# Mutating a minibinder against a Pseudomonas ribbon-helix-helix protein

The target is a ribbon-helix-helix domain-containing protein from Pseudomonas.

Target sequence: MMLRSAERELKLLHREVEIRHDPFVEDFNMTLAQPHSKSVRLNGLATCLRLENVYWNILSGIASSNECSVNAVLSYIDREVHLRYGGVKNFSGLIRVVCVAHLLKGDCLENSHV

Starting binder: NYYYYYYYAFNYYYFRRLLLLLGGGYYYYSREAGTRFVQRLLRMSPEEKRRIRKSEGFQKALRDFLNQ

Backbone model:
Amino acid sequence: MMLRSAERELKLLHREVEIRHDPFVEDFNMTLAQPHSKSVRLNGLATCLRLENVYWNILSGIASSNECSVNAVLSYIDREVHLRYGGVKNFSGLIRVVCVAHLLKGDCLENSHV
Amino acid sequence: NYYYYYYYAFNYYYFRRLLLLLGGGYYYYSREAGTRFVQRLLRMSPEEKRRIRKSEGFQKALRDFLNQ
Repeated sequence: MMLRSAERELKLLHREVEIRHDPFVEDFNMTLAQPHSKSVRLNGLATCLRLENVYWNILSGIASSNECSVNAVLSYIDREVHLRYGGVKNFSGLIRVVCVAHLLKGDCLENSHV
Repeated sequence: NYYYYYYYAFNYYYFRRLLLLLGGGYYYYSREAGTRFVQRLLRMSPEEKRRIRKSEGFQKALRDFLNQ
């Protein structure tokens, strides 16, 4: 049974990669997919960062939750990745992954940790 | 146990591809796909998110992405 279930899940994943119409994703907001470049200051240095609108929105939420600016959030991530990994090839890509990891934590609905 | 192996492999390769899409490896193809996944995350239950976060497949995919 579990073997057939895993095969079913693999088929569903394959279909999603083929970019089909799916009722689950019918209300996809294409505005969230629009990229925007913003000039940001990372630890004293001005840089240009291009991210889709959905990520700017998530970054704003992270900043509000920590009572700091988006620039401070980005500067923190930049410092941490430099310290742990010596930097990254694609900072925008790292930010997208950090945003996904943040959403996976699910703070308010997991507030009890039980 | 075959179902554990298939479950682990499914999660690993799914998240490996997803992280590569998010990280810019397939940028021209992945912009909409990445954003679709994020919209799904915004609607996921806390339990579903916890399962993904704690899965060995996702954790290995994340480590591999960060160590490339």

Every structure and effect described here comes from comparing computed models, not from measurement.

## Helices 2 and 4 and their surroundings

The first variant combines Gly24 to Ala, Thr35 to Ser and Leu66 to Ile, and the predicted effect is unfavorable for binding. In the starting binder, loop residue Gly24 grazes target Asn90, Thr35 in helix 2 rests against target Phe28, Leu32, Ala33 and Val54, and Leu66 in helix 4 meets target Tyr85. The variant cannot be placed reliably. Serine lacks a methyl group that may suit that hydrophobic patch, but any of the three mutations could be responsible.

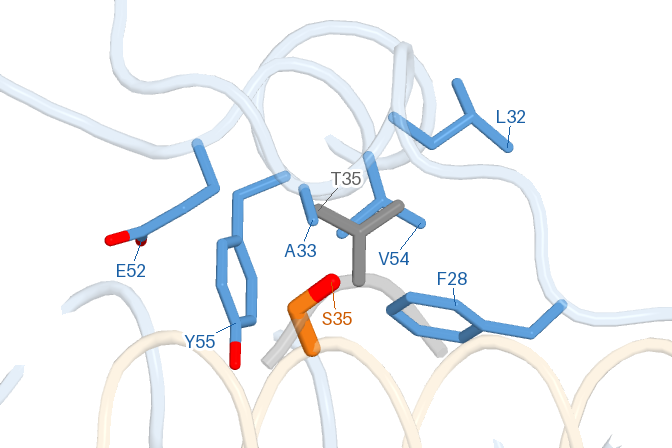
Thr35 to Ser near target Phe28, Leu32, Ala33 and Val54, with the old side chain gray, the new one orange and target residues blue. Here and below, any dashes link polar atoms that lie close in one sampled model; the discussion ignores those that don't recur across predictions.

Tyr3 to Phe, in helix 1, leaves predicted binding essentially as is. Neither ring holds a lasting contact with the target, so the hydroxyl appears to matter little. The starting binder remains the current lead.

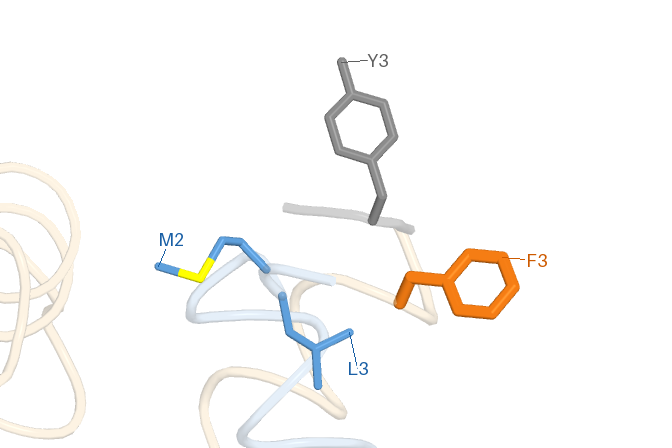
Tyr3 to Phe near target Met2 and Leu3.

With Leu62 to Pro and Leu66 to Ile in place, the binder is predicted to fall far below the current lead. Leu62 only brushes target Val97, and the variant has no dependable binding position. Proline cannot donate a backbone hydrogen bond and may disrupt helix 4, which carries the contact from position 66 to target Tyr85.

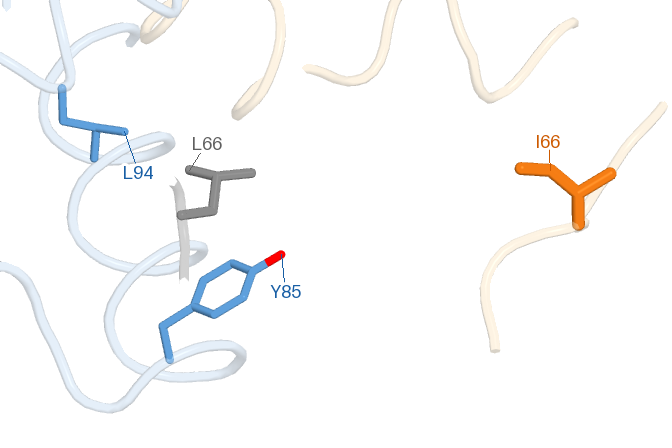
Leu66 to Ile near target Tyr85 and Leu94, with the variant overlaid on the earlier design's pose.

The variant with Tyr29 to Phe in helix 2 and Pro46 to Leu in helix 3 seems, in the model, to bind about as strongly as the current lead. The binder shifts, but neither position engages the target steadily before or after. The pair is not kept.

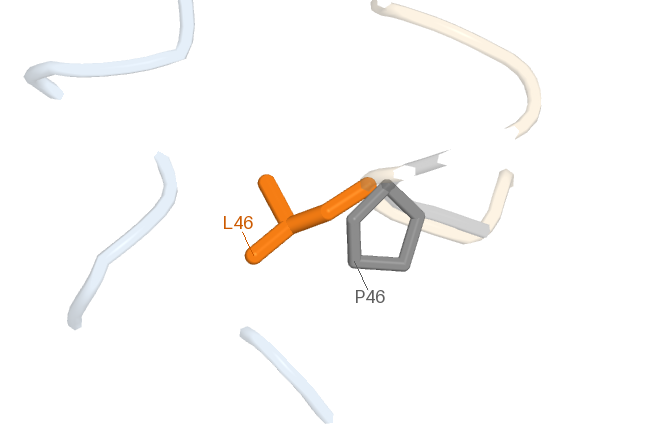
Pro46 to Leu, with the old binder overlaid on the new pose and no target residue close enough to draw.

Tyr14 to Ile, Arg36 to Lys and Leu42 to Trp together have an unfavorable predicted effect. Tyr14 has no stable partner, but in helix 2 Arg36 lies against target Phe28 and Leu42 against target Leu103. The variant's placement is uncertain. Lysine lacks arginine's flat end, which suits an aromatic ring, and tryptophan may be too bulky for the leucine's site.

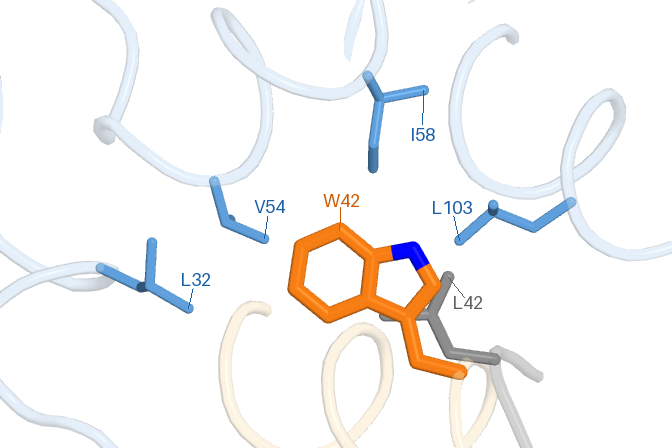
Leu42 to Trp among target Leu32, Val54, Ile58 and Leu103.

## Around the target helix from Gly93 to Lys105

Phe15 to Trp, in helix 1, strengthens predicted binding. The phenylalanine has no regular contact, whereas the larger indole just reaches target Leu104, and the binder settles differently. The gain belongs to this mutation, though so light a touch hardly explains it. This variant becomes the current lead.

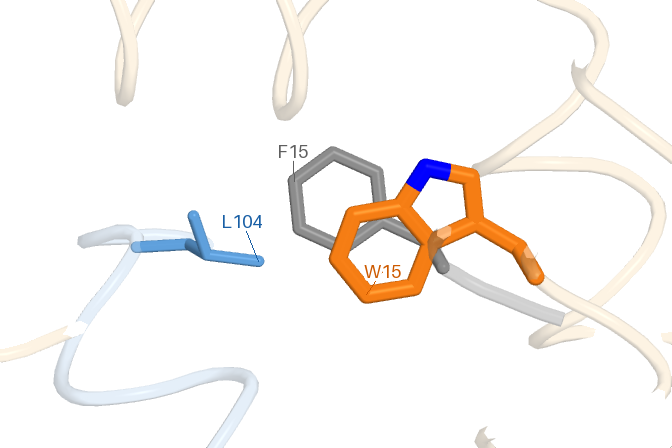
Phe15 to Trp beside target Leu104.

With Leu22 to Phe, Phe37 to Lys and Lys49 to Gly, the binder is predicted to underperform the current lead by a wide margin. Leu22 in helix 1 and Phe37 in helix 2 both cover target Val100, Leu22 also forms a backbone hydrogen bond with target Arg96, and Lys49 in helix 3 leans on target Leu104. No reliable complex emerges. Plausible causes include crowding at 22, a charge on a hydrophobic surface at 37 and the missing side chain at 49.

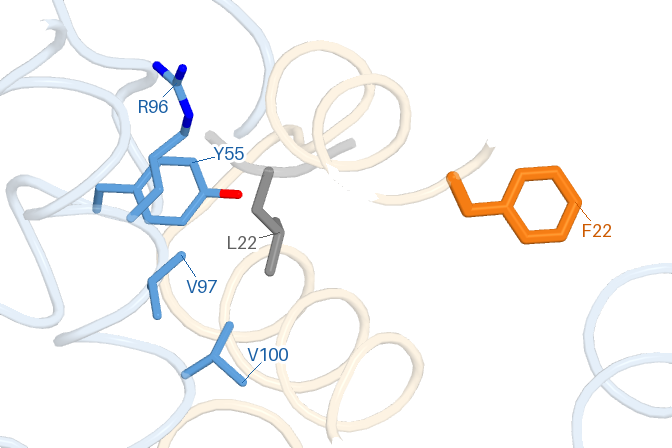
Leu22 to Phe near target Tyr55, Arg96, Val97 and Val100, with the variant overlaid on the earlier design's pose.

The variant carrying Tyr7 to Asp, Phe58 to Ile and Leu66 to Val is expected to bind less strongly than the current lead. Tyr7 makes no steady contact, while in helix 4 Phe58 meets target Leu104 and Leu66 meets target Tyr85. The model cannot place this variant with confidence. Both helix 4 replacements are smaller and branch close to the backbone, which may cost reach and helix stability. All three variants altering Leu66 fare worse, though none alters it alone.

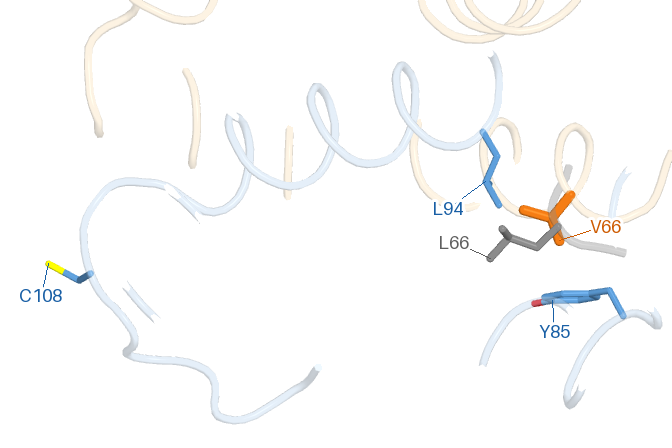
Leu66 to Val near target Tyr85, Leu94 and Cys108.

## Helix 2 and the adjoining contacts

For Thr35 to Val with Arg43 to His, the predicted effect is favorable. In the current lead, Thr35 touches only target Leu32 and Ala33. As the binder shifts, Val35 keeps these and adds target Phe28, Glu52 and Val54, while binder Glu32 also reaches that Phe28. Position 43 has no lasting contact with either side chain. Valine has threonine's shape with a methyl replacing the hydroxyl, so a better hydrophobic fit is the likely, though unisolated, cause. Both mutations carry forward.

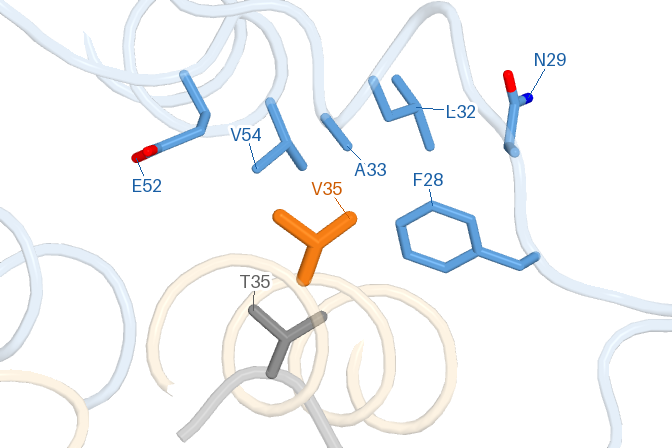
Thr35 to Val among target Phe28, Leu32, Ala33, Glu52 and Val54.

Tyr26 to Glu, His43 to Arg and Phe58 to Tyr together strengthen modelled binding. Loop position 26 stays unengaged, and Tyr58 preserves the ring contact with target Leu104. The restored Arg43 forms a salt bridge with target Asp27 that histidine does not. Binder Tyr29 gains a hydrogen bond to target Glu52 and contact with target Arg96, although Val35 loses target Val54. The new polar contacts may account for the gain, and this variant becomes the current lead.

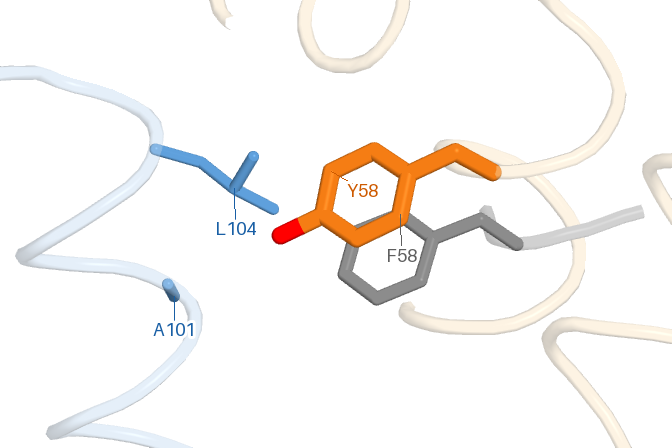
Phe58 to Tyr near target Ala101 and Leu104.

## The end of helix 1 and its neighbors

With Leu20 to Arg, Gly23 to Ala and Lys49 to Arg, the binder roughly matches the current lead in prediction. Position 20 has no steady partner either way. Gly23, at the end of helix 1, skims target Asn90, Gly93 and Val97, whereas Ala23 makes a backbone hydrogen bond to Asn90. Arg49 stays on target Leu104 and adds a hydrogen bond to the target's Leu103 backbone. In the shifted pose, however, binder Tyr29 loses its contacts and binder Arg31 nears the like-charged target Arg50. Gains and losses may cancel, and the mutations are dropped.

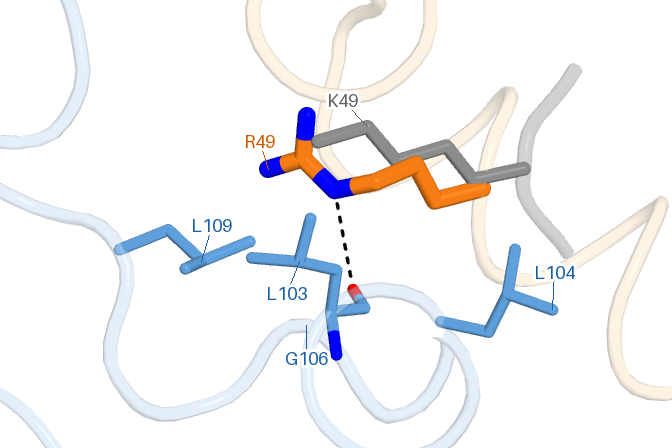
Lys49 to Arg near target Leu103 and Leu104.

The variant with Gly23 to Ala, Glu32 to Arg and Lys54 to Arg appears, by prediction, to bind more strongly than the current lead. Ala23 fits against target Gly93 and makes backbone hydrogen bonds with target Asn90 and Arg96. The longer Arg32 keeps target Phe28 and extends to target Met30, while position 54 remains unengaged. The binder moves, so that its Arg31 pairs with target Glu52, despite nearing target Arg96, and its Val35 regains target Val54. Binder Tyr29 loses its contacts and Leu22 its hydrogen bond. Since Ala23 also occurs in the previous, neutral variant, it cannot be credited alone. All three mutations join the current lead.

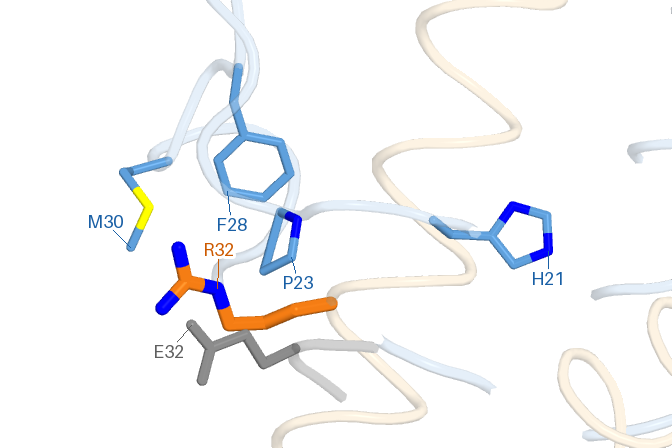
Glu32 to Arg near target His21, Pro23, Phe28 and Met30.

Ala23 to Pro, Ser30 to Leu and Ile52 to Thr have a strongly unfavorable predicted effect. Ser30 has no regular partner, but Ala23 supplies the backbone bonds just described, and Ile52 in helix 3 sits on target Leu104. No dependable pose is found. Proline may distort the end of helix 1, and threonine offers the target's leucine less hydrophobic surface.

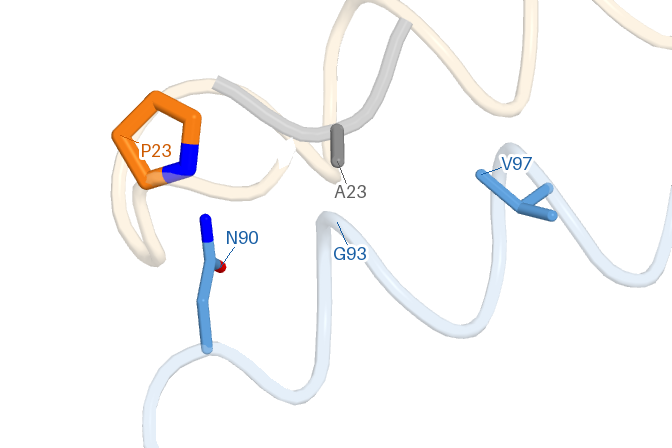
Ala23 to Pro near target Asn90, Gly93 and Val97, with the variant overlaid on the earlier design's pose.

## The charged side chains

Lys60 to Arg, in helix 4, leaves expected binding about where it is. Both side chains are positive and neither holds on to the target, so the current lead stays.

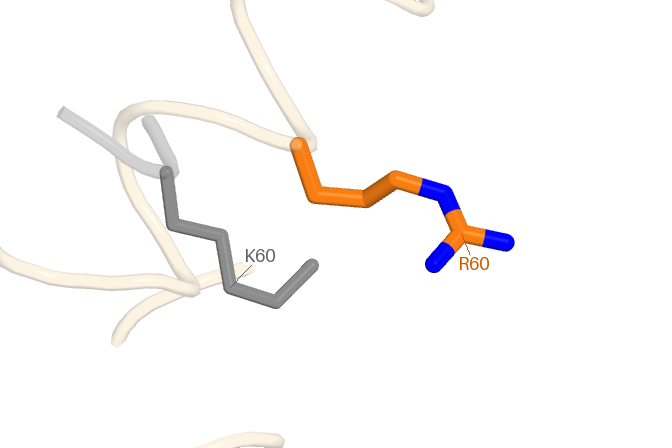
Lys60 to Arg, with no target residue close enough to draw.

With Leu21 to Arg, Arg32 to Asn and Arg53 to Lys, the binder is predicted to underperform the current lead. Position 21 is unengaged throughout. In a shifted pose, the shorter Asn32 retains target Phe28 but loses target Met30. Lys53, in helix 3, still touches target Lys105 but gives up arginine's salt bridge to target Asp107 and its hydrogen bond to the target's Leu104 backbone. Arginine's reach and multiple hydrogen bond donors may matter more here than charge alone.

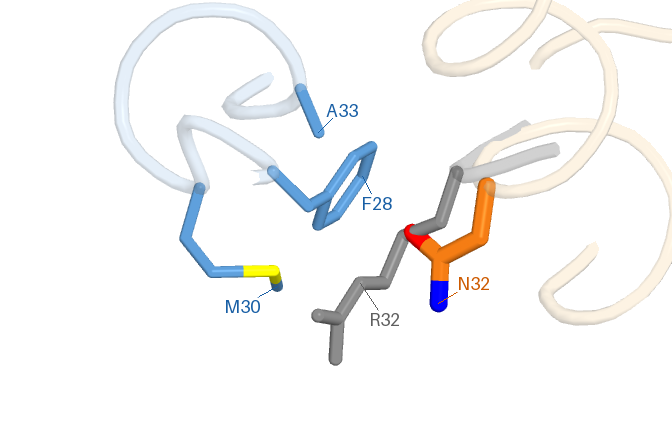
Arg32 to Asn near target Phe28, Met30 and Ala33, with the old binder overlaid on the new pose.

The Arg31 to Trp variant is predicted to bind less strongly than the current lead. Arg31, in helix 2, forms a salt bridge with target Glu52 while lying near target Arg50 and Arg96. Tryptophan removes that like-charge proximity and touches target Ala33 and Glu52, but cannot form the bridge. The binder shifts: Leu22 recovers its hydrogen bond, but Arg32 loses target Met30, Val35 loses target Leu32 and Phe65 loses target Leu94. These losses apparently outweigh any relief from repulsion.

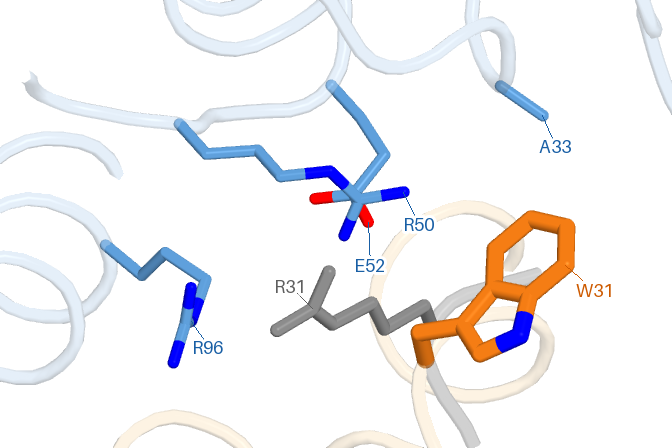
Arg31 to Trp among target Ala33, Arg50, Glu52 and Arg96.

## What the target asks of a binder

The best design is the last to become the current lead, with a confidently modelled interface and far better predicted binding than the start. It carries Phe15 to Trp, Gly23 to Ala, Tyr26 to Glu, Glu32 to Arg, Thr35 to Val, Lys54 to Arg and Phe58 to Tyr.

Final binder: NYYYYYYYAFNYYYWRRLLLLLAGGEYYYSRRAGVRFVQRLLRMSPEEKRRIRRSEGYQKALRDFLNQ

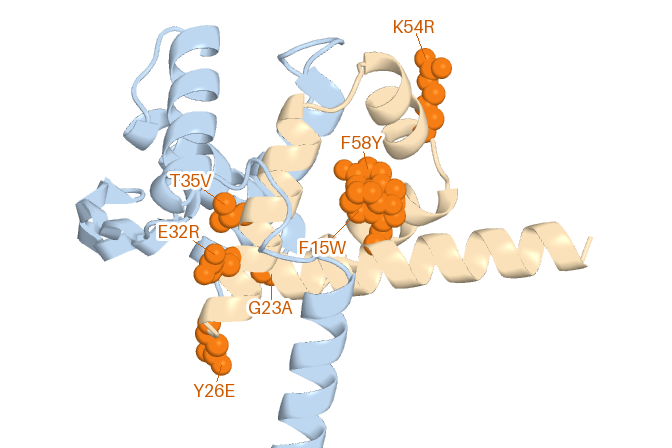
The final complex, with the target pale blue, the binder pale orange and side chains that differ from the start as orange spheres.

The predictions favor hydrophobic coverage of two target surfaces. Binder Val35 and Val38 cover the patch around target Phe28, Leu32, Val54 and Tyr55. Binder Leu19, Leu22, Leu41, Leu42, Ile52, Tyr58 and Phe65 line the target helix bearing Val97, Val100, Leu103 and Leu104, with binder Leu66 on nearby target Tyr85. Tryptophan is preferred to phenylalanine at binder position 15, and a small residue at 23 appears to suit the close approach to target Asn90 and Gly93.

Around these surfaces, the models favor arginine at binder positions 31 and 53, facing target Glu52 and Asp107, and at 32 and 36, against target Phe28. Binder Gln39 adds hydrogen bonds to the target backbone at Asp27 and Asn29.

The predictions argue against trading the salt bridge at 31 for an aromatic ring. Less certainly, since these mutations come in groups, they discourage proline at 23 or 62 and shorter or more polar side chains at the hydrophobic contacts. Conservative swaps at positions without a target partner, such as 3 and 60, make little predicted difference.